Interviewer: The target is an HNH domain-containing protein from Planctomycetota, with a mostly helical binding site.

Its sequence is: MLEKKRMKAEKPCVLCEVDPAFNEHHLIPRHCHRKTWWKKRFAKEEMQRTISVCKMCHRSIHNLIPDEKKLGRDYFTIERLKAHPAFANYLVWKRRRM

The starting minibinder is: SGMSREEIMSYYRFFMNTARQAREEYRDEGVPGQEELIRMMRDLMEKRLRGEKATEEDEKTLAEVKQLIAQQPEDIAESFMYFHDQIELL

Predicted starting complex, target first:
Amino acid sequence: MLEKKRMKAEKPCVLCEVDPAFNEHHLIPRHCHRKTWWKKRFAKEEMQRTISVCKMCHRSIHNLIPDEKKLGRDYFTIERLKAHPAFANYLVWKRRRM
Amino acid sequence: SGMSREEIMSYYRFFMNTARQAREEYRDEGVPGQEELIRMMRDLMEKRLRGEKATEEDEKTLAEVKQLIAQQPEDIAESFMYFHDQIELL
Repeated sequence: MLEKKRMKAEKPCVLCEVDPAFNEHHLIPRHCHRKTWWKKRFAKEEMQRTISVCKMCHRSIHNLIPDEKKLGRDYFTIERLKAHPAFANYLVWKRRRM
Repeated sequence: SGMSREEIMSYYRFFMNTARQAREEYRDEGVPGQEELIRMMRDLMEKRLRGEKATEEDEKTLAEVKQLIAQQPEDIAESFMYFHDQIELL
């Protein structure tokens, strides 16, 4: 039986850098992609950008910034995400645990 | 450092959303102690929102919460551990 899948993912989560990446986070949430505000400001390729994140970081983004329009408008880069006060504090906690 | 009421409220909403997600993700499996864990943590956070002082009983409740967290699936256990640590700081 051949495993055609790629080797085990050893890529760390882009945000916490502690846990392995589990899935992809759209920096601009998909709900924003059809809205005029984003269509006027971003190319389709820019709206498709994702980052590889661990499960907990992905959940924490959406729980700490539950307004998807705010997330897509104000926090559409790694630097902006990491600068969110509550998410920054979460990352300090996360890294302290290992 | 000290948290404003608005910050505590933000953590409460985050916790409630996390609890909702945990219930939905594991609805069919059923996770032992999950509802008790959620209820206990909610009650502790609501006391902090009301400005009530932590009691010796609340400290025992936090210890019980930690034991219940250990029974949760690993990914949500870590999320609840985050809230456990935030409650201690409140």

What does the site offer?

Designer: The target presents positively charged K55, R59, K94 and R97, polar N63 and N89, and hydrophobic surface at M56, L64, Y90 and W93. The binder faces these with helices 1 and 4. Every structure and effect described here comes from computer prediction, not measurement.

Interviewer: The first trial is D75E/E78W/S79I, in helix 4. Binder D75 pairs with target K55 and R59. Binder E78 pairs with target K94 and rests on M56 and W93, while binder S79 grazes M56. Do these mutations reduce the hold?

Designer: Yes, the predicted hold is reduced. The variant has no reliable placement, so contacts cannot explain why. The starting design remains the baseline, on which each trial builds until something improves on it.

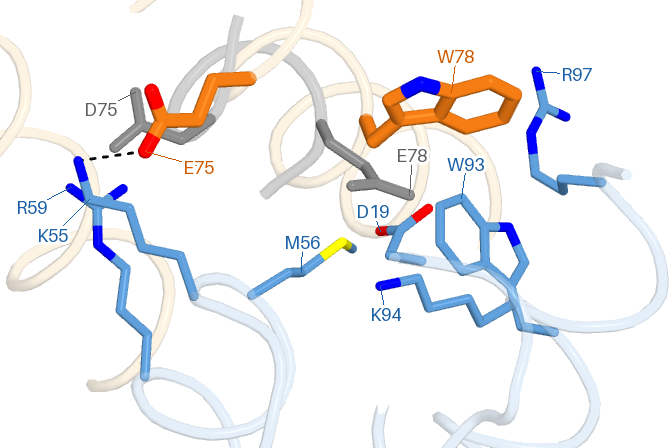
E78W and D75E near target K55, R59, W93 and K94, with old side chains gray, new ones orange and target residues blue. Each close-up shows one of several predicted models, with close polar atoms joined by dashes; a bond that most other predictions lack is treated as absent in the text.

Interviewer: In helix 1, binder Q21 hydrogen-bonds to target N63. How does Q21M fare against the baseline?

Designer: About equally, by prediction. Methionine leans on target R59, and binder Y82 gains a hydrogen bond to target N89, perhaps offsetting the lost bond. Q21 stays.

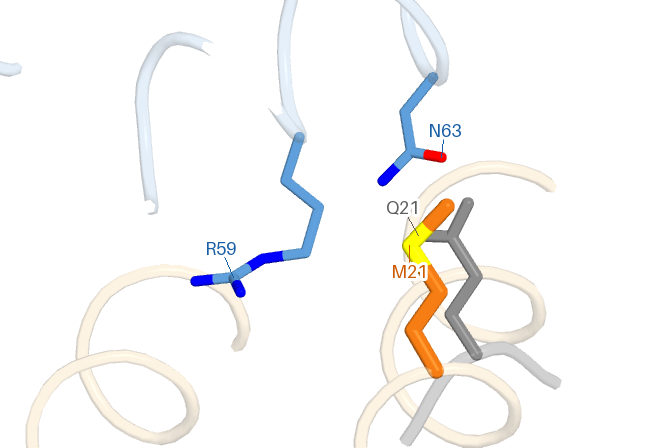
Q21M with target R59 and N63.

Interviewer: Next is F14R/T18I/D85N. Binder F14 lies against target S60, N63 and L64, binder T18 hydrogen-bonds to N63, and binder D85 engages target W93 and R97. Is binding left intact?

Designer: No, predicted binding is severely impaired. No dependable pose emerges, and the loss cannot be assigned to any single mutation.

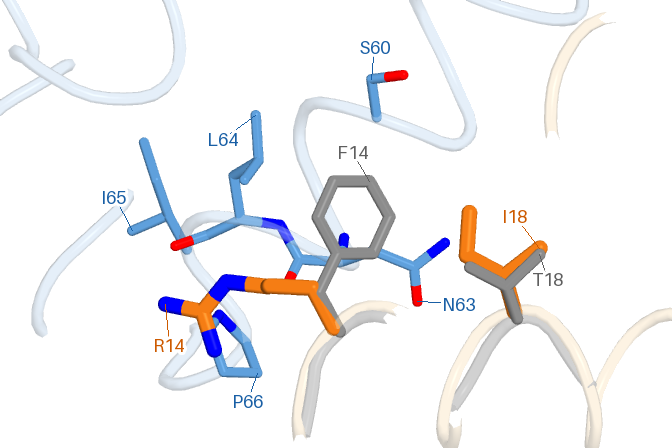
F14R and T18I laid onto the baseline pose, beside target S60, N63 and L64.

Interviewer: Binder D85, in helix 4, hydrogen-bonds to target W93 and forms a salt bridge with R97. With D85Q alone, does the binder hold on differently?

Designer: Yes, it is predicted to lose hold. Its placement is uncertain, but glutamine is neutral, so I suspect negative charge near target R97 is useful.

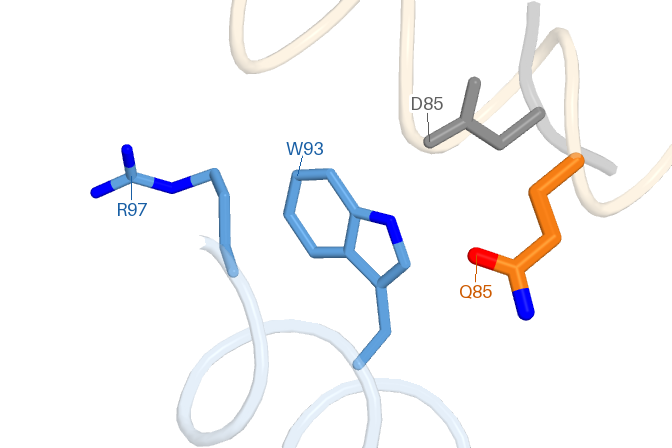
D85Q with target W93 and R97.

Interviewer: F14A removes the helix 1 ring that lies against target S60, N63 and L64. Does it disrupt association?

Designer: No, modelled association is strongly promoted. Alanine just brushes target N63 and L64, and binder Y82 gains a hydrogen bond to target N89. The ring probably crowds this spot, whereas a small, helix-friendly residue lets the surfaces settle together. F14A joins the baseline.

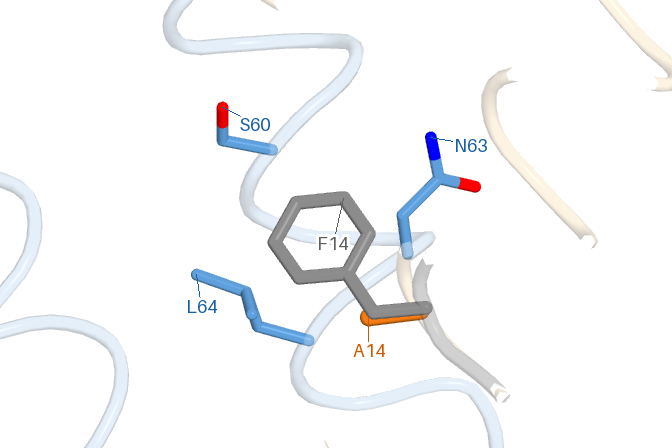
F14A with target S60, N63 and L64.

Interviewer: Binder E25 pairs with target K55 and R59, binder M81 rests on target W93, and binder D85 engages W93 and R97. Is E25Y/M81L/D85N favorable?

Designer: No, it is predicted to be highly unfavorable. Tyrosine finds no lasting contact. Leucine and asparagine still touch target W93, but the hydrogen bond and the replaced acids' salt bridges disappear. Removing acids opposite a positive surface is a plausible cause, though these mutations are not separated.

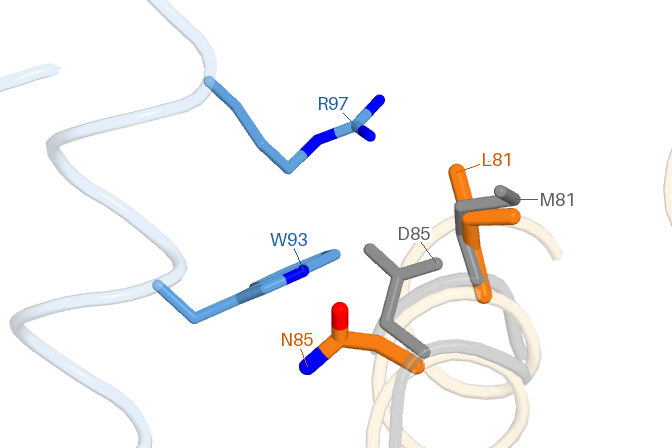
D85N and M81L with target W93 and R97.

Interviewer: Now E78K/S79M/M81F. Binder E78 contacts target M56, W93 and K94, binder S79 now hydrogen-bonds to target R59, and binder M81 touches W93. Is the hold reduced?

Designer: Yes, the computed hold falls sharply. Lysine keeps only target M56, methionine meets M56 and S60, and phenylalanine stays on W93. Binder E25 also loses its bridge to target K55. Reversing the charge beside target K94 may hurt, but the other mutations could contribute.

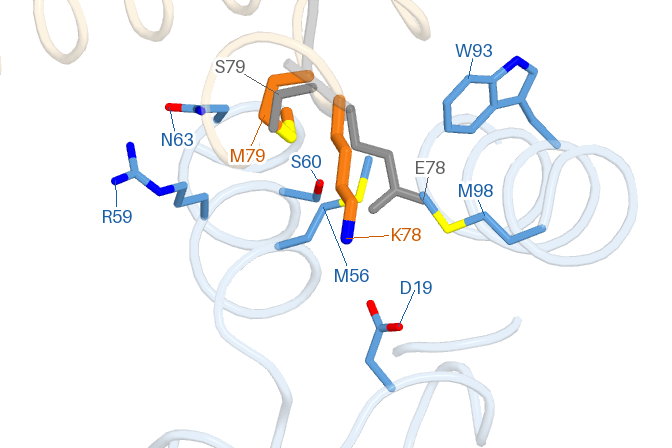
E78K and S79M with target M56, R59, S60 and W93.

Interviewer: How does M81I fare alone, replacing the helix 4 methionine that lies on target W93?

Designer: It fares worse in the prediction. Isoleucine still meets W93, but binder E78 stops packing against target K94. Branching close to the backbone may suit this helix less well than a flexible chain does.

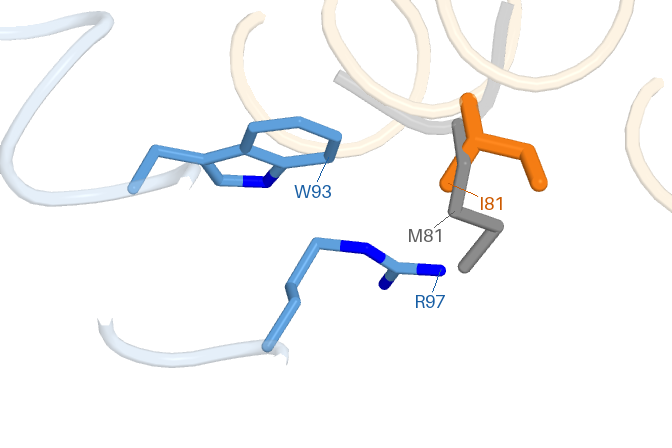
M81I with target W93 and R97.

Interviewer: Neighboring binder Y82 sits against target Y90 and W93 and hydrogen-bonds to N89. Does Y82R leave binding intact?

Designer: No, it greatly impairs predicted binding, leaving no trustworthy pose. A charged side chain is probably a poor substitute for a ring against this aromatic patch.

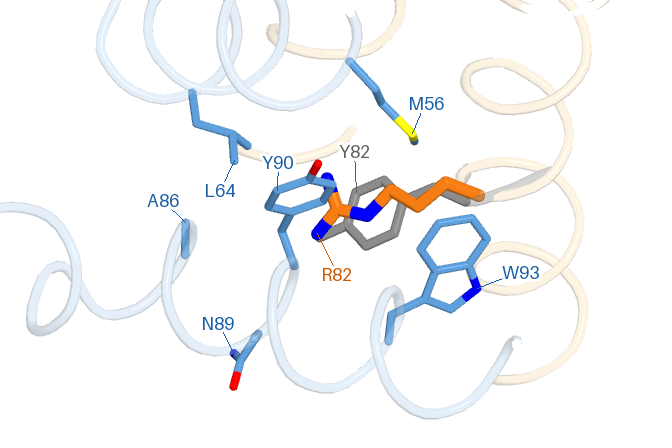
Y82R with target N89, Y90 and W93.

Interviewer: Binder A14 only skims target N63 and L64. If we swap in A14L, does the hold change?

Designer: Yes, the modelled hold is much weaker. Leucine reaches target L64 and P66, but despite some gains elsewhere, binder Q21 loses its bond to target N63, and binder E25 its bridge to target K55. As with phenylalanine, bulk here seems to disturb how helix 1 sits.

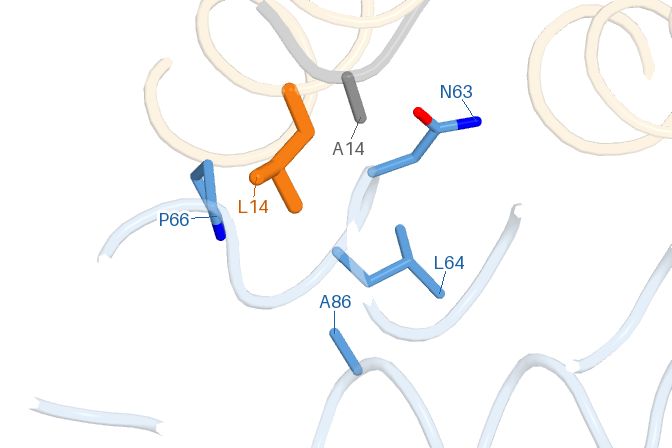
A14L with target N63, L64 and P66.

Interviewer: Y82F keeps the ring against target Y90 and W93 but removes the hydroxyl, where tyrosine bonds to target N89. Does it disrupt association?

Designer: No, predicted association is promoted. Phenylalanine preserves the aromatic packing, and binder Y11 gains contact with target A86. The ring appears to be what matters, and the hydroxyl may not repay the cost of shedding water. Y82F is carried forward.

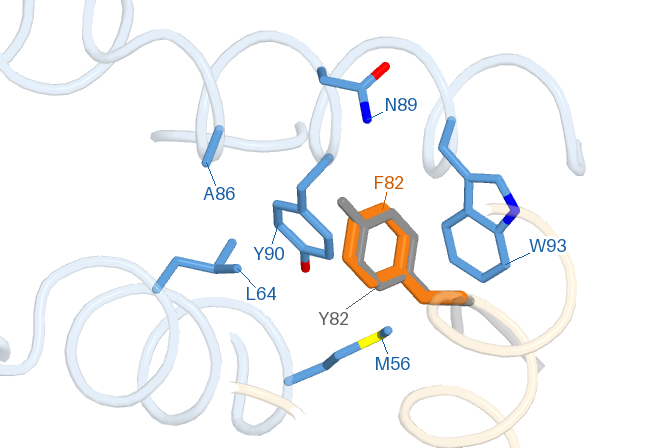
Y82F with target A86, N89, Y90 and W93.

Interviewer: Binder I76, in helix 4, hardly reaches target R59. Is I76Y favorable?

Designer: It is neutral in the prediction. Tyrosine lies against R59, while binder Y11 loses contact with target A86, possibly an even trade. I76 stays.

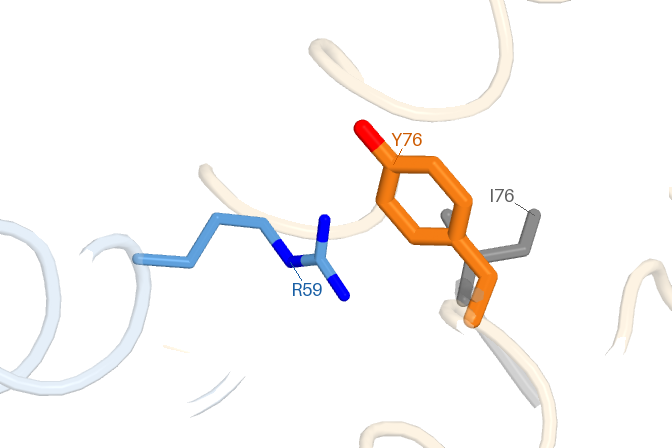
I76Y with target R59.

Interviewer: S10V/F83Y/L90M changes binder residues in helix 1, helix 4 and a loop, none in steady contact with the target. Does it reduce the hold?

Designer: No, the predicted hold becomes firmer. Valine grazes target L64 and A86, tyrosine grazes N63 and L64, and methionine has no stable partner. Such light contacts do not clearly explain the gain or single out a mutation. All three enter the baseline.

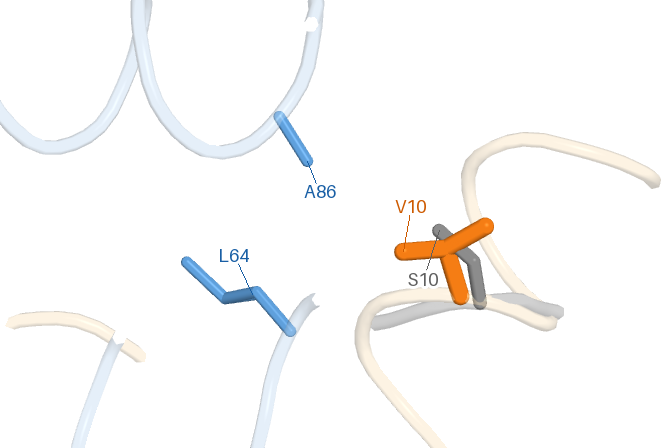
S10V with target L64 and A86.

Interviewer: Binder I76 skims target R59, binder E78 contacts target M56, W93 and K94, and binder D85 hydrogen-bonds to W93. How does I76A/E78D/D85V fare?

Designer: About equally, as modelled. Alanine loses contact and valine only brushes target W93. Aspartate keeps target M56 and pairs with R97 in place of K94, which might compensate for losing the acid at binder position 85. The baseline is unchanged.

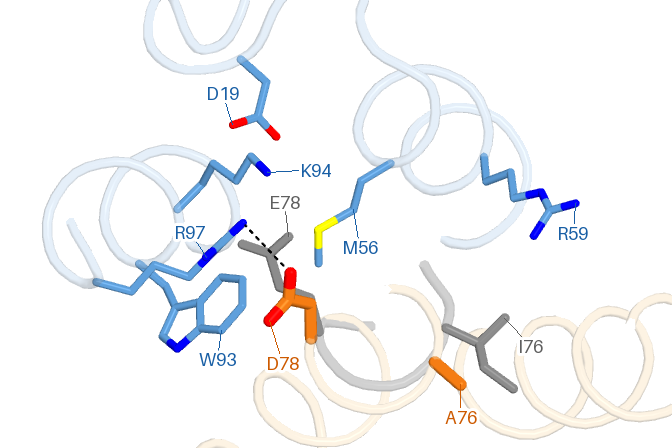
E78D and I76A with target M56, R59, K94 and R97.

Interviewer: Binder Y11 touches target L64 and A86 and hydrogen-bonds to N89. Binder D75 pairs with target K55, and binder F82 meets target Y90 and W93. Does Y11K/D75N/F82L leave binding intact?

Designer: No, predicted binding suffers badly, and the binder cannot be placed with confidence. Losing aromatic rings and an acid together could explain this, but their separate costs are unknown.

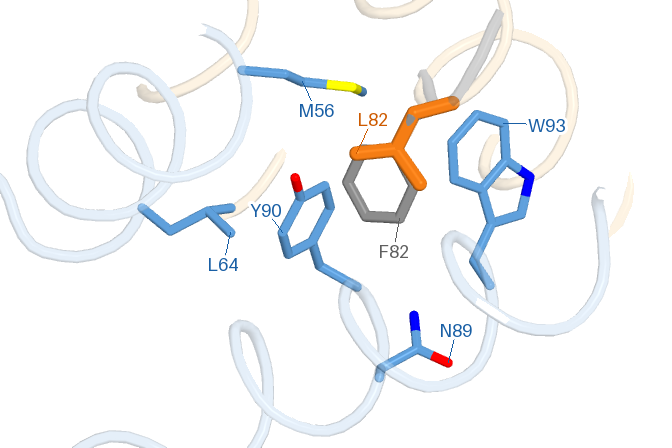
F82L laid onto the baseline pose, beside target Y90 and W93.

Interviewer: Binder S79, in helix 4, hydrogen-bonds to target R59. Does S79W hold on any differently?

Designer: Not really; the expected hold is about the same. Tryptophan spreads over target M56 and R59, so packing may replace the hydrogen bond. Serine stays.

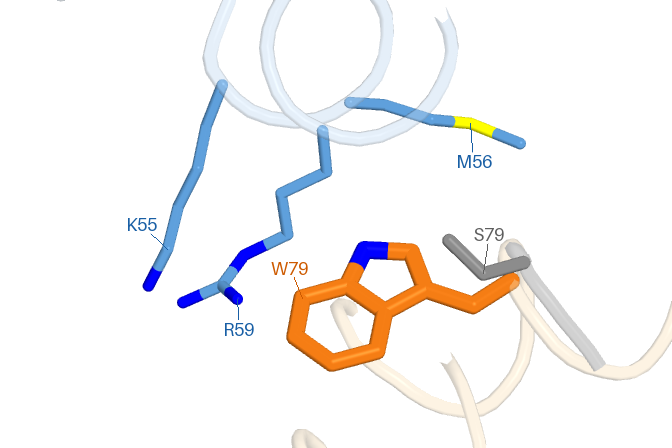
S79W with target K55, M56 and R59.

Interviewer: M81E puts an acid where the binder's methionine rests on target W93. Does it disrupt association?

Designer: No, computed association is essentially unaffected. Glutamate still lies on W93, and both it and binder E78 pair with target R97. Exposed salt bridges may add little because water competes for the charges. M81 is kept.

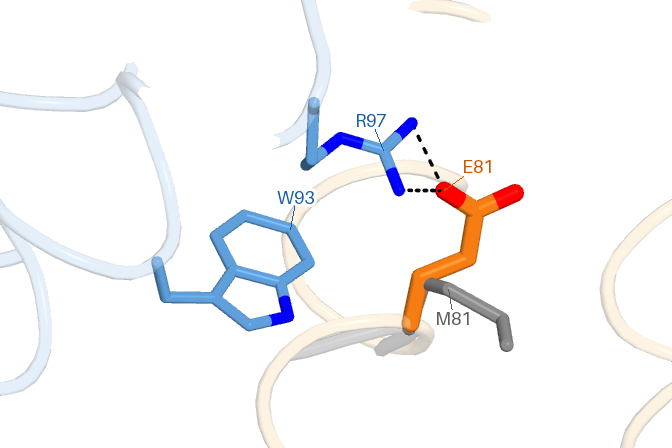
M81E with target W93 and R97.

Interviewer: Binder Q86, in helix 4, hydrogen-bonds to target N89. Is Q86L favorable?

Designer: It is predicted to be neither favorable nor harmful. Leucine scarcely reaches N89, suggesting that the bond contributes little. Q86 stays.

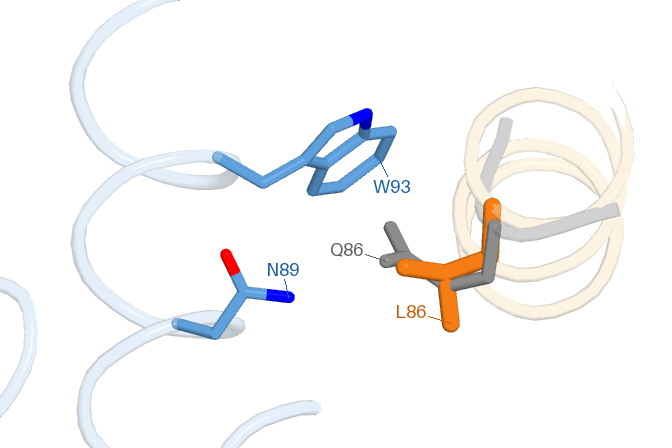
Q86L with target N89 and W93.

Interviewer: Which design ranks best overall?

Designer: The one carrying S10V/F14A/Y82F/F83Y/L90M. It has a confidently modelled interface and is predicted to bind far better than the start.

Its sequence is: SGMSREEIMVYYRAFMNTARQAREEYRDEGVPGQEELIRMMRDLMEKRLRGEKATEEDEKTLAEVKQLIAQQPEDIAESFMFYHDQIELM

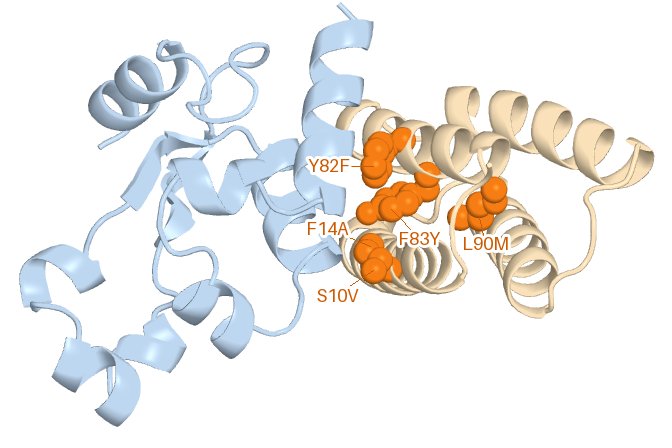
The whole final complex, target pale blue and binder pale orange, with side chains that differ from the start as orange spheres.

Interviewer: What does this target want from a binder?

Designer: The predictions most clearly favor a small residue at binder position 14, facing target N63 and L64, and an aromatic ring at binder position 82, preferably phenylalanine, against target Y90 and W93.

They also favor acids at binder positions 25, 75, 78 and 85, opposite the target's lysines and arginines, although that evidence comes mostly from combined mutations, and D85 may be replaceable when another acid reaches target R97. Binder position 81 suits methionine or glutamate along target W93. The best design also keeps binder Y11 against target L64, A86 and N89, and polar binder T18 and Q21 at target N63. Binder positions 21, 76, 79 and 86 each tolerate a substitution.

The predictions argue against bulk at binder position 14, arginine at 82, isoleucine at 81, and stripping away the acids that face this positively charged site.